# Mutating an antibody Fv against a Ruminococcus conserved domain protein

The target was a conserved domain protein from Ruminococcus: MYKIIRAVCCYFPNRKECFKTAIEKILAESENYYIKACYERAELYSKADGRCITTVGDHYGDPSDALIDKNERFCVTVGCGYIVYLLRPPFEPYTYGNETARWYEGGRSADHTHYIEKVRQLSDDTIELTDENGNIDIIEIFA

The starting Fv was: VH: EVQLQQSGTVLARPGTSVKMSCKASGYTFAKYAIHWVKQRPGQGLEWIGSIRPLLQITNYKQKFKGKAKLTAVTSASTAYMEVNSLTNEDSAVYYCTRSYGGVIFDYWGQGTLVTVSA VL: DIQMTQTTSSLSASLGDRVTIGCRASQDIIIVLNWYQQKPDGAVRLLIYYADRLHSGVPSRFSGSGSGTHFSLTISNLEQEDIGTYFCHQSLKSPHTFGSGTKLEIK

Backbone model:
């Protein structure tokens, strides 16, 4: 059921009311930041003062996983596709479908539903994504 | 369909510069990195660097820093590489290629031949 | 830098043969290994990505295997159009590096 709900959200990415769940949990943590899920959104927090800095992802269902780069240059959130958010000021709120120099996204094709369950960092600039079927995709962050 | 069309053959003199182009079509140019690869005659492939137009980020192999300059004009769907201070070691075919996820070079241009001679 | 080694620089085979081209990495690259074919006219195309995934439009007689530091490309039922030079490519770590290539000729 959980997989089916998330797959439906990926298929209809502009349907913000598709599914809402009230799950708040820490998805990733680094020296200076942590990422917390708040409904379908992933929020970046400062550890220094506990304040929310910005939204860094929206997955139209609970985000499945996240990571923060070991050198804090970027963060990644996954669920309905993946979103790479660059951790450099100014921090603008993530918005779906907008091209910008601050983030990019993938795995959200109308023809292909890519529900991503896990993300991990393989090297300084490379991450591994694992979908719900165990298929692996590898992304070089800055290239 | 994705296509990368590179500029034509260049005959250049030592000490000058060359700027070559790679025009992309069939996809959203700004969303994918363009990588550049050098091949000297009878030799293998050597990665030069990459540019991600949307992020405005360039990466260079160390030996090409200051030697090669990568730029892109998103409105023209065109990436450029300029190689300065040409020597005989710069005589090569230069390819542009698109990367999927930065990792997979899934479409290649036809190459630009640069010949440097006195 | 990660060095990619293709010990066989050239290979001569007959139509219909099965050939295997090897590639070794100086460090563990997991499965982040791609194979390219360069035709005699210089045209380059992707064959295999992530060690064993066949790229769209590439004939199924091409296959890849390996992980870690040892990889191979296999071409079964060799055809005339398979003439060219085959390069492996690691893209796990910058700088990207390629093997020196294996030139395939048909007798």
């Amino acid at each position: 059921m959980y997989k089916i709900i998330r797959a439906v959200c990926c298929y209809f990415p502009n349907r913000k009311e598709c599914f809402k769940t009230a799950i708040e949990k820490i998805l990733a943590e680094s020296e200076n930041y942590y990422i917390k899920a708040c409904y379908e959104r992933a929020e970046l927090y400062s550890k220094a003062d506990g304040r929310c800095i910005t939204t860094v992802g929206d997955h139209y269902g609970d985000p499945s996983d996240a990571l923060i780069d070991k050198n804090e240059r970027f963060c990644v959130t996954v669920g309905c596709g993946y979103i790479v958010y660059l951790l450099r000021p100014p921090f603008e709120p993530y918005t779906y479908g907008n091209e910008t120099a601050r983030w990019y996204e993938g795995g959200r094709s109308a023809d292909h539903t890519h529900y991503i369950e896990k993300v991990r960092q393989l090297s300084d600039d490379t991450i591994e994504l694992t979908d719900e079927n165990g298929n692996i995709d590898i992304i070089e962050i800055f290239a | 369909e994705v296509q990368l069309q590179q500029s034509g053959t260049v005959l250049a003199r030592p000490g000058t510069s060359v700027k070559m182009s790679c025009k992309a079509s069939g996809y959203t140019f700004a969303k994918y990195a363009i990588h550049w690869v050098k091949q000297r005659p009878g030799q293998g492939l050597e990665w030069i660097g990459s540019i991600r137009p949307l992020l405005q980020i360039t990466n260079y192999k160390q030996k090409f820093k200051g030697k090669a300059k990568l730029t892109a004009v998103t409105s023209a769907s065109t990436a450029y590489m300029e190689v300065n201070s040409l020597t005989n070691e710069d005589s090569a075919v230069y390819y542009c290629t698109r990367s999927y996820g930065g990792v997979i070079f899934d479409y290649w241009g036809q190459g630009t031949l640069v010949t440097v001679s006195a | 830098d990660i060095q990619m080694t293709q010990t066989t620089s050239s290979l001569s085979a007959s139509l219909g043969d099965r050939v295997t081209i090897g590639c070794r990495a100086s460090q563990d690259i997991i499965i982040v290994l791609n194979w390219y074919q360069q035709k005699p006219d210089g045209a380059v195309r992707l064959l295999i990505y992530y060690a064993d995934r066949l790229h769209s439009g590439v004939p199924s007689r091409f296959s890849g295997s390996g992980s870690g530091t040892h990889f191979s490309l296999t071409i079964s039922n060799l055809e005339q159009e398979d003439i060219g030079t085959y390069f492996c490519h690691q893209s796990l770590k910058s700088p990207h590096t390629f093997g020196s290539g294996t030139k395939l000729e048909i007798k």

All structures and binding effects described here were predicted, and none were measured. Numbering runs sequentially along each chain. Binder residues carry H: or L: for the heavy or light chain, and unprefixed residues belong to the target.

The site centred on the target's last strand, Ile136 to Glu140, and the tail ending in Phe142 and Ala143. CDR-H3 lay against that strand, while CDR-H2 reached the tail and a patch around Tyr104. The light chain covered Asp137 and Ile138, along with Leu122, Ser123 and Thr126.

## Candidate 1

The binder with H:lysine 31 to aspartate and H:asparagine 59 to glutamate was predicted to bind far less avidly than the starting design, which remained the incumbent. H:Lys31 had rested against Glu99, and H:Asn59 had hydrogen-bonded to the Phe142 backbone. No reliable pose emerged. An aspartate beside Glu99 may have been repelled, but either mutation could have been responsible.

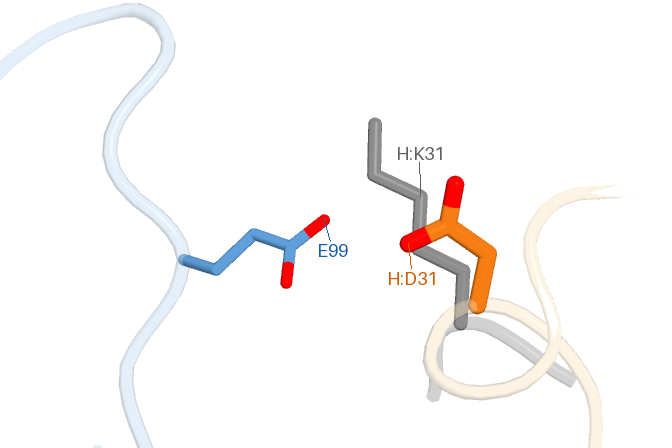
H:lysine 31 to aspartate is overlaid on the earlier pose near Glu99, with the old side chain gray, the new one orange and the target blue. Each close-up shows one of several predicted models, with close polar atoms joined by dashes; only those that persist from model to model count as bonds in the text.

## Candidate 2

The prediction for H:glycine 102 to lysine was much weaker binding. This CDR-H3 glycine had only grazed Glu140 and Ala143, yet the mutant could not be placed with confidence. I suspect the loop lacked room for a side chain or needed glycine's backbone freedom.

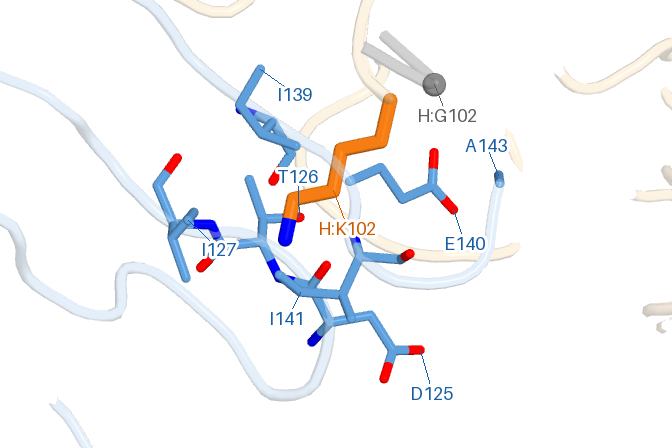
H:glycine 102 to lysine is overlaid on the earlier pose, near Asp125, Thr126, Glu140 and Ala143.

## Candidate 3

Here H:isoleucine 57 to aspartate and L:tyrosine 50 to lysine were evaluated, giving a far looser predicted binder with no dependable pose. H:Ile57 had packed against Phe142. L:Tyr50 had lain over Asp137 and Ile138, hydrogen-bonding to the former's side chain and the latter's backbone. Both mutations exchanged a packing surface for a charge, which plausibly cost more than any attraction between lysine and Asp137 could repay.

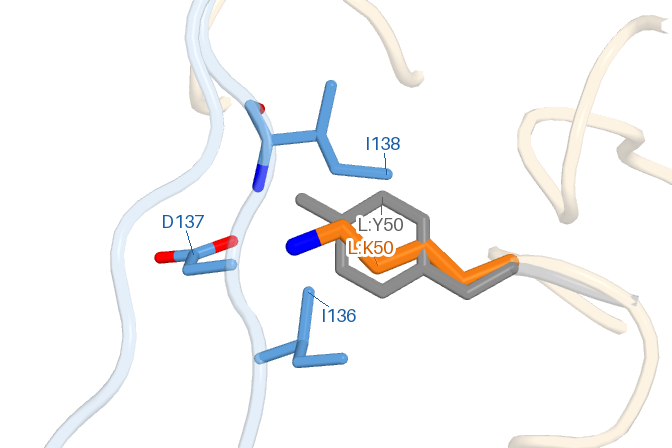
L:tyrosine 50 to lysine is overlaid on the earlier pose beside Ile136, Asp137 and Ile138.

## Candidate 4

With L:leucine 92 to asparagine, the Fv was expected to bind far less avidly than the incumbent. This CDR-L3 leucine had contacted Leu122 and Thr126 while its backbone bonded to Ser123 and Thr126. The mutant's placement was uncertain. Asparagine is similar in size but polar, so the hydrophobic contact probably mattered.

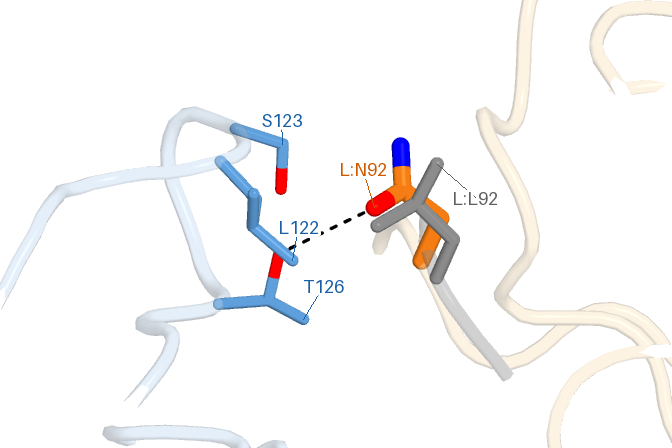
L:leucine 92 to asparagine is shown with Leu122, Ser123 and Thr126.

## Candidate 5

Together, H:leucine 54 to arginine and H:glycine 102 to glutamate were predicted to weaken binding greatly. H:Leu54 had leaned on Glu99 and Thr100, and no trustworthy complex showed where the arginine went. Both charges had now fared badly at H:102, consistent with a problem of space or conformation, although the arginine confounded this case.

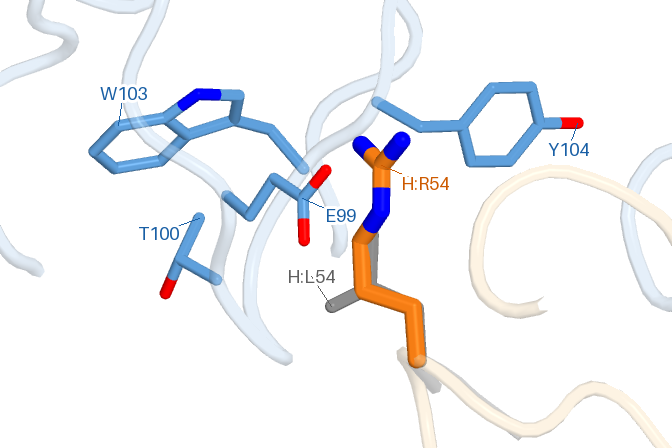
H:leucine 54 to arginine is overlaid on the earlier pose with Glu99, Thr100, Trp103 and Tyr104.

## Candidate 6

This candidate combined H:leucine 55 to isoleucine, H:glycine 101 to tyrosine and L:leucine 92 to valine, and was modelled as a far looser binder. H:Leu55 had nestled among Leu86, Ala101 and Tyr104, and H:Gly101 had paired backbone to backbone with Glu140. Beta-branching might have spoiled either leucine's fit, or tyrosine might have crowded the strand. Without a credible pose, I could not distinguish these possibilities.

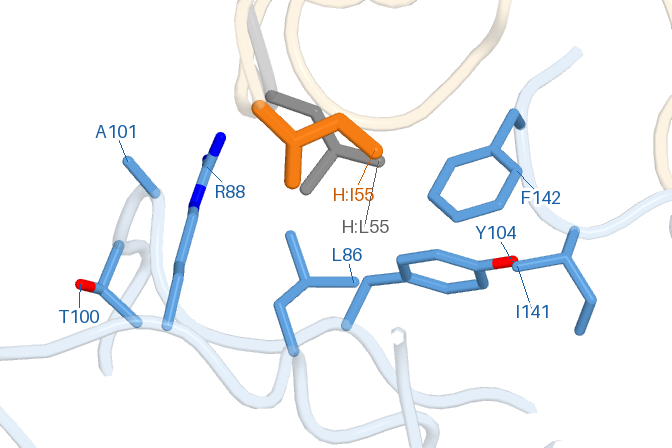
H:leucine 55 to isoleucine is shown among target residues including Leu86, Ala101 and Tyr104.

## Candidate 7

The binder with H:serine 50 to glycine was predicted to bind far more avidly, and it became the incumbent. Serine and glycine alike only brushed Ala143, so the changes lay elsewhere. H:Arg52 traded its hydrogen bond to the Ala143 backbone for bonds to the backbones of Glu140 and Ile141, and now packed against Ala143. H:Asn59 lost its bond to Phe142, and L:Leu92 its packing on Thr126. Removing the side chain probably let the target's tail settle better against CDR-H2.

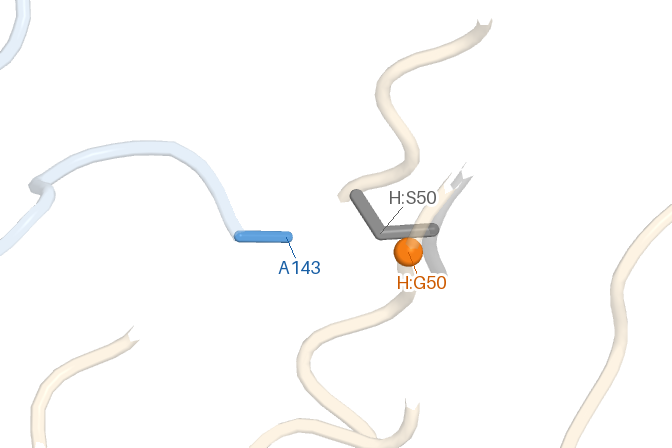
H:serine 50 to glycine is shown beside Ala143.

## Candidate 8

The expectation for H:glycine 50 to alanine with L:leucine 92 to valine was much weaker binding. The new methyl group pressed on Ala143. L:Val92 kept the backbone bond to Thr126 but lost leucine's contacts with Leu122 and Ser123. H:Val103 also came away from Ile139, and L:Lys93 from Ser123. Valine seemed too short for this site, though alanine may also have displaced the tail.

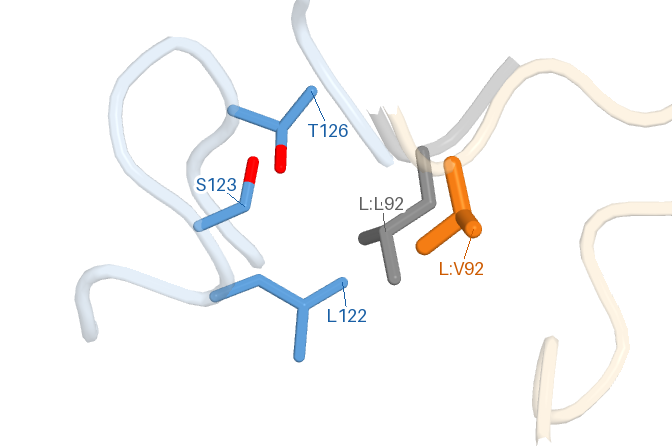
L:leucine 92 to valine is shown with Leu122, Ser123 and Thr126.

## Candidate 9

Next came H:threonine 58 to alanine and H:glycine 101 to asparagine, giving a tighter predicted binder, and both were carried forward. H:Asn101 retained the backbone pairing with Glu140, added hydrogen bonds to Asp137 and the Ile138 backbone, and packed against Ile139. L:Arg53 gained a bond to the Ile136 backbone.

An amide both donates and accepts hydrogen bonds, which suits an exposed strand. Neither residue at H:58 made lasting contact, so asparagine was the likelier contributor, though it was not tested alone.

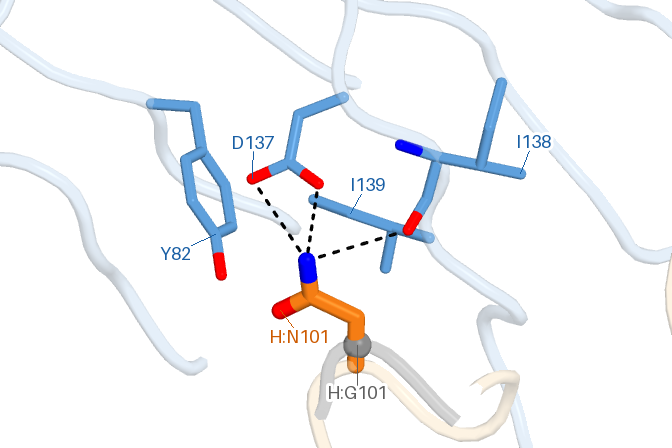
H:glycine 101 to asparagine is shown with Tyr82, Asp137, Ile138 and Ile139.

## Candidate 10

With H:glycine 50 to tryptophan and L:leucine 92 to proline, the Fv was expected to bind far less avidly than the incumbent. Tryptophan packed against Phe142 and Ala143, and H:Asn101 gained a bond to Tyr82. However, H:His35 lost contact with Ala143, and H:Arg52 lost its bonds to Glu140 and Ile141. Proline, which lacks a backbone NH, kept the bond to Thr126 but gave up Ser123 and Leu122. The added bulk apparently did not compensate, and may itself have disturbed the tail.

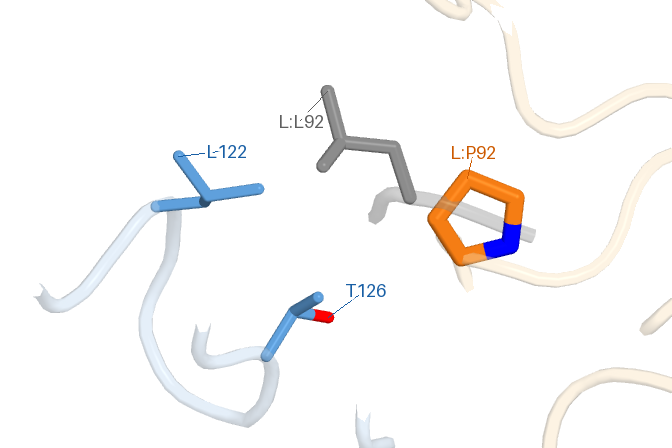
L:leucine 92 to proline is shown with Leu122 and Thr126.

## Candidate 11

The prediction was that L:valine 32 to asparagine weakened binding. Both side chains sat against Ile138, so the contacts alone did not explain the result. Presumably a polar amide in CDR-L1 was a poorer partner for that hydrocarbon surface.

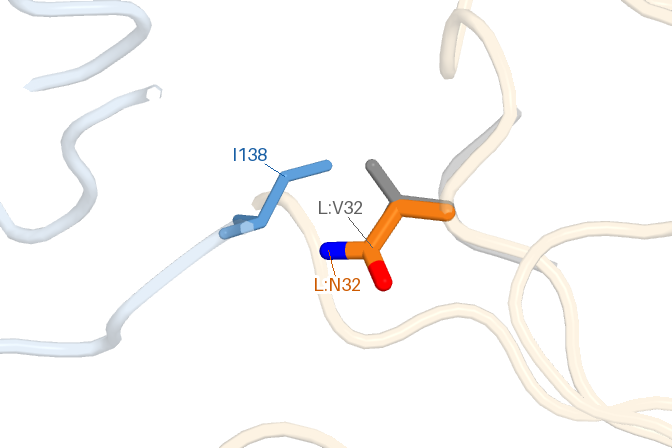
L:valine 32 to asparagine is shown against Ile138.

## Candidate 12

The mutations evaluated were H:arginine 52 to lysine, H:leucine 55 to valine and H:asparagine 59 to lysine, and the result was a looser predicted binder. H:Lys52 still contacted Tyr104, Phe142 and Ala143 but lost arginine's hold on Glu140 and Ile141. H:Val55 kept Leu86 and Ala101 and gained a backbone bond to Arg88, but no longer reached Tyr104.

H:Lys59 formed salt bridges with Asp125 and Glu140, which asparagine had only skimmed, while L:His96 lost its bond to Glu140. The new charge pairs seemingly did not offset the losses, though no single mutation could be blamed.

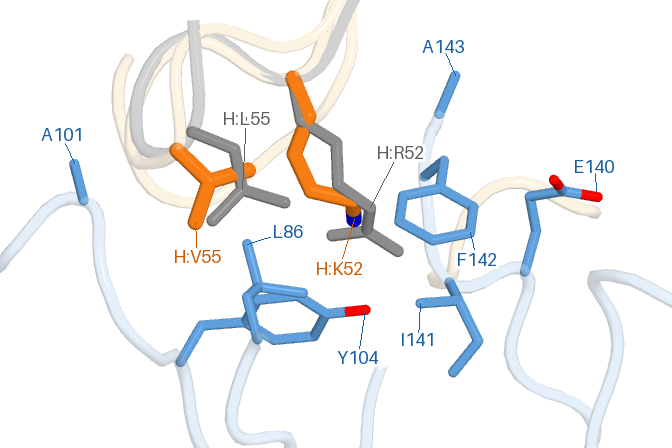
H:arginine 52 to lysine and H:leucine 55 to valine are shown with Leu86, Ala101, Tyr104 and Glu140 through Ala143.

## Candidate 13

The binder with H:glycine 102 to methionine and L:arginine 53 to asparagine was predicted to bind far less avidly, and its pose was unresolved. The glycine had lightly touched Glu140, and the arginine had bonded to the Ile136 backbone. Methionine is uncharged, which again suggested that bulk was the trouble at H:102, although shortening L:Arg53 could have contributed.

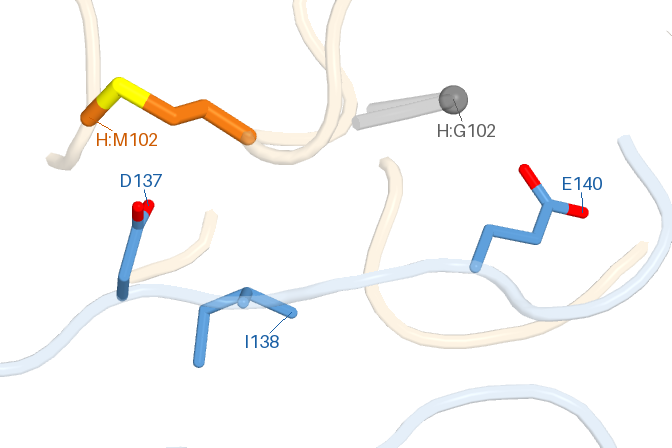
H:glycine 102 to methionine is overlaid on the earlier pose near Asp137, Ile138 and Glu140.

## Candidate 14

Combining H:asparagine 101 to threonine, H:glycine 102 to methionine and L:leucine 92 to arginine was expected to weaken binding severely. H:Thr101 lost asparagine's hydrogen bonds to the strand, and H:Met102 merely skimmed Asp137 through Ile139. L:Arg92 lost the bonds to Ser123 and Thr126 and scarcely reached Leu122. L:Ile30 also left Leu122, and H:Arg52 left Ile141. Both CDR3 loops appeared to have loosened, with no one mutation isolated as the cause.

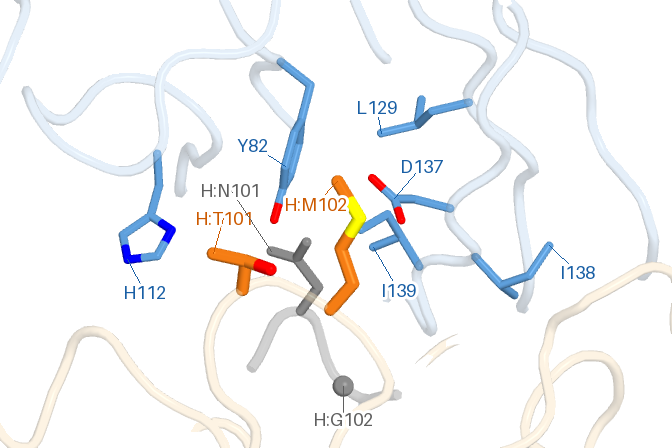
H:asparagine 101 to threonine and H:glycine 102 to methionine are shown near Tyr82 and Asp137 through Ile139, with the old binder overlaid on the new pose.

## Candidate 15

This candidate carried H:alanine 33 to threonine, H:arginine 52 to phenylalanine and H:serine 99 to alanine, and was a tighter predicted binder that replaced the incumbent. H:Phe52 packed against Tyr104 and Phe142, giving up arginine's contacts with Glu140, Ile141 and Ala143. Whereas H:Ala33 had grazed Ala143, H:Thr33 met Phe142, as did H:Asn59. Neither residue at H:99 made steady contact.

Elsewhere, H:Ile57 reached Ala143 and the L:Ser94 backbone bonded to Asp125, while H:His35 left Ala143, H:Leu54 left Thr100 and L:Arg53 left Ile136. Better enclosure of Phe142 plausibly outweighed the lost hydrogen bonds, but the credit belonged to the set.

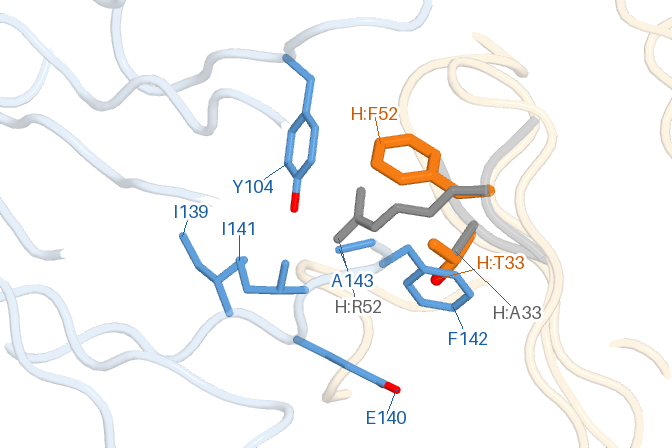
H:arginine 52 to phenylalanine and H:alanine 33 to threonine are shown with Tyr104 and Ile139 through Ala143.

## The final design

Candidate 15 was the best overall, with predicted binding far better than the start: VH: EVQLQQSGTVLARPGTSVKMSCKASGYTFAKYTIHWVKQRPGQGLEWIGGIFPLLQIANYKQKFKGKAKLTAVTSASTAYMEVNSLTNEDSAVYYCTRAYNGVIFDYWGQGTLVTVSA VL: DIQMTQTTSSLSASLGDRVTIGCRASQDIIIVLNWYQQKPDGAVRLLIYYADRLHSGVPSRFSGSGSGTHFSLTISNLEQEDIGTYFCHQSLKSPHTFGSGTKLEIK

It retained the mutations of candidates 7, 9 and 15, giving H:Thr33, H:Gly50, H:Phe52, H:Ala58, H:Ala99 and H:Asn101, with the light chain unchanged.

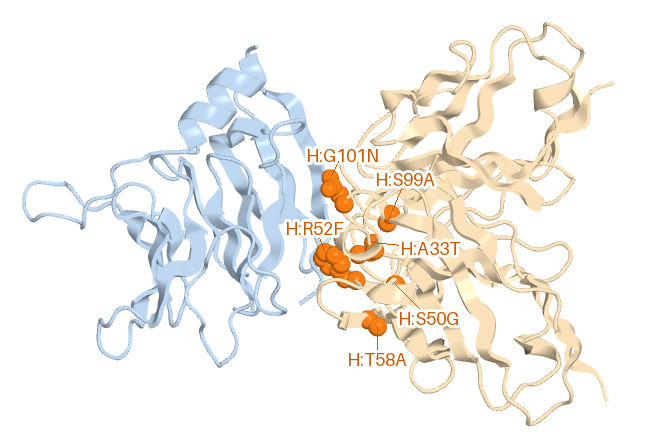
The final complex is shown with the target pale blue, the binder pale orange and the side chains that differ from the start as orange spheres.

## What this target wants

Along the last strand, the predictions favored hydrogen bonding from H:Asn101, L:Tyr50 and L:His96, with nonpolar cover for Ile138 from H:Val103, L:Ile31 and L:Val32. Beside Leu122, they favored leucine at L:92, its backbone bonded to Ser123 and Thr126.

At the tail, they favored glycine at H:50 and close packing around Phe142. In the best design, an aromatic ring at H:52 bridged Phe142 and Tyr104. H:Thr33, H:His35, H:Ile57 and H:Asn59 surrounded the former, and H:Leu54 and H:Leu55 covered the latter.

The predictions argued against replacing H:Gly102, restoring a side chain at H:50, or putting polar residues at L:32 and L:92. Every candidate that introduced a charge also lost ground, even one that formed salt bridges, although most carried several mutations. Despite the site's acidic residues, the models favored neutral hydrogen bonds, hydrophobic packing and glycine where space appeared tight.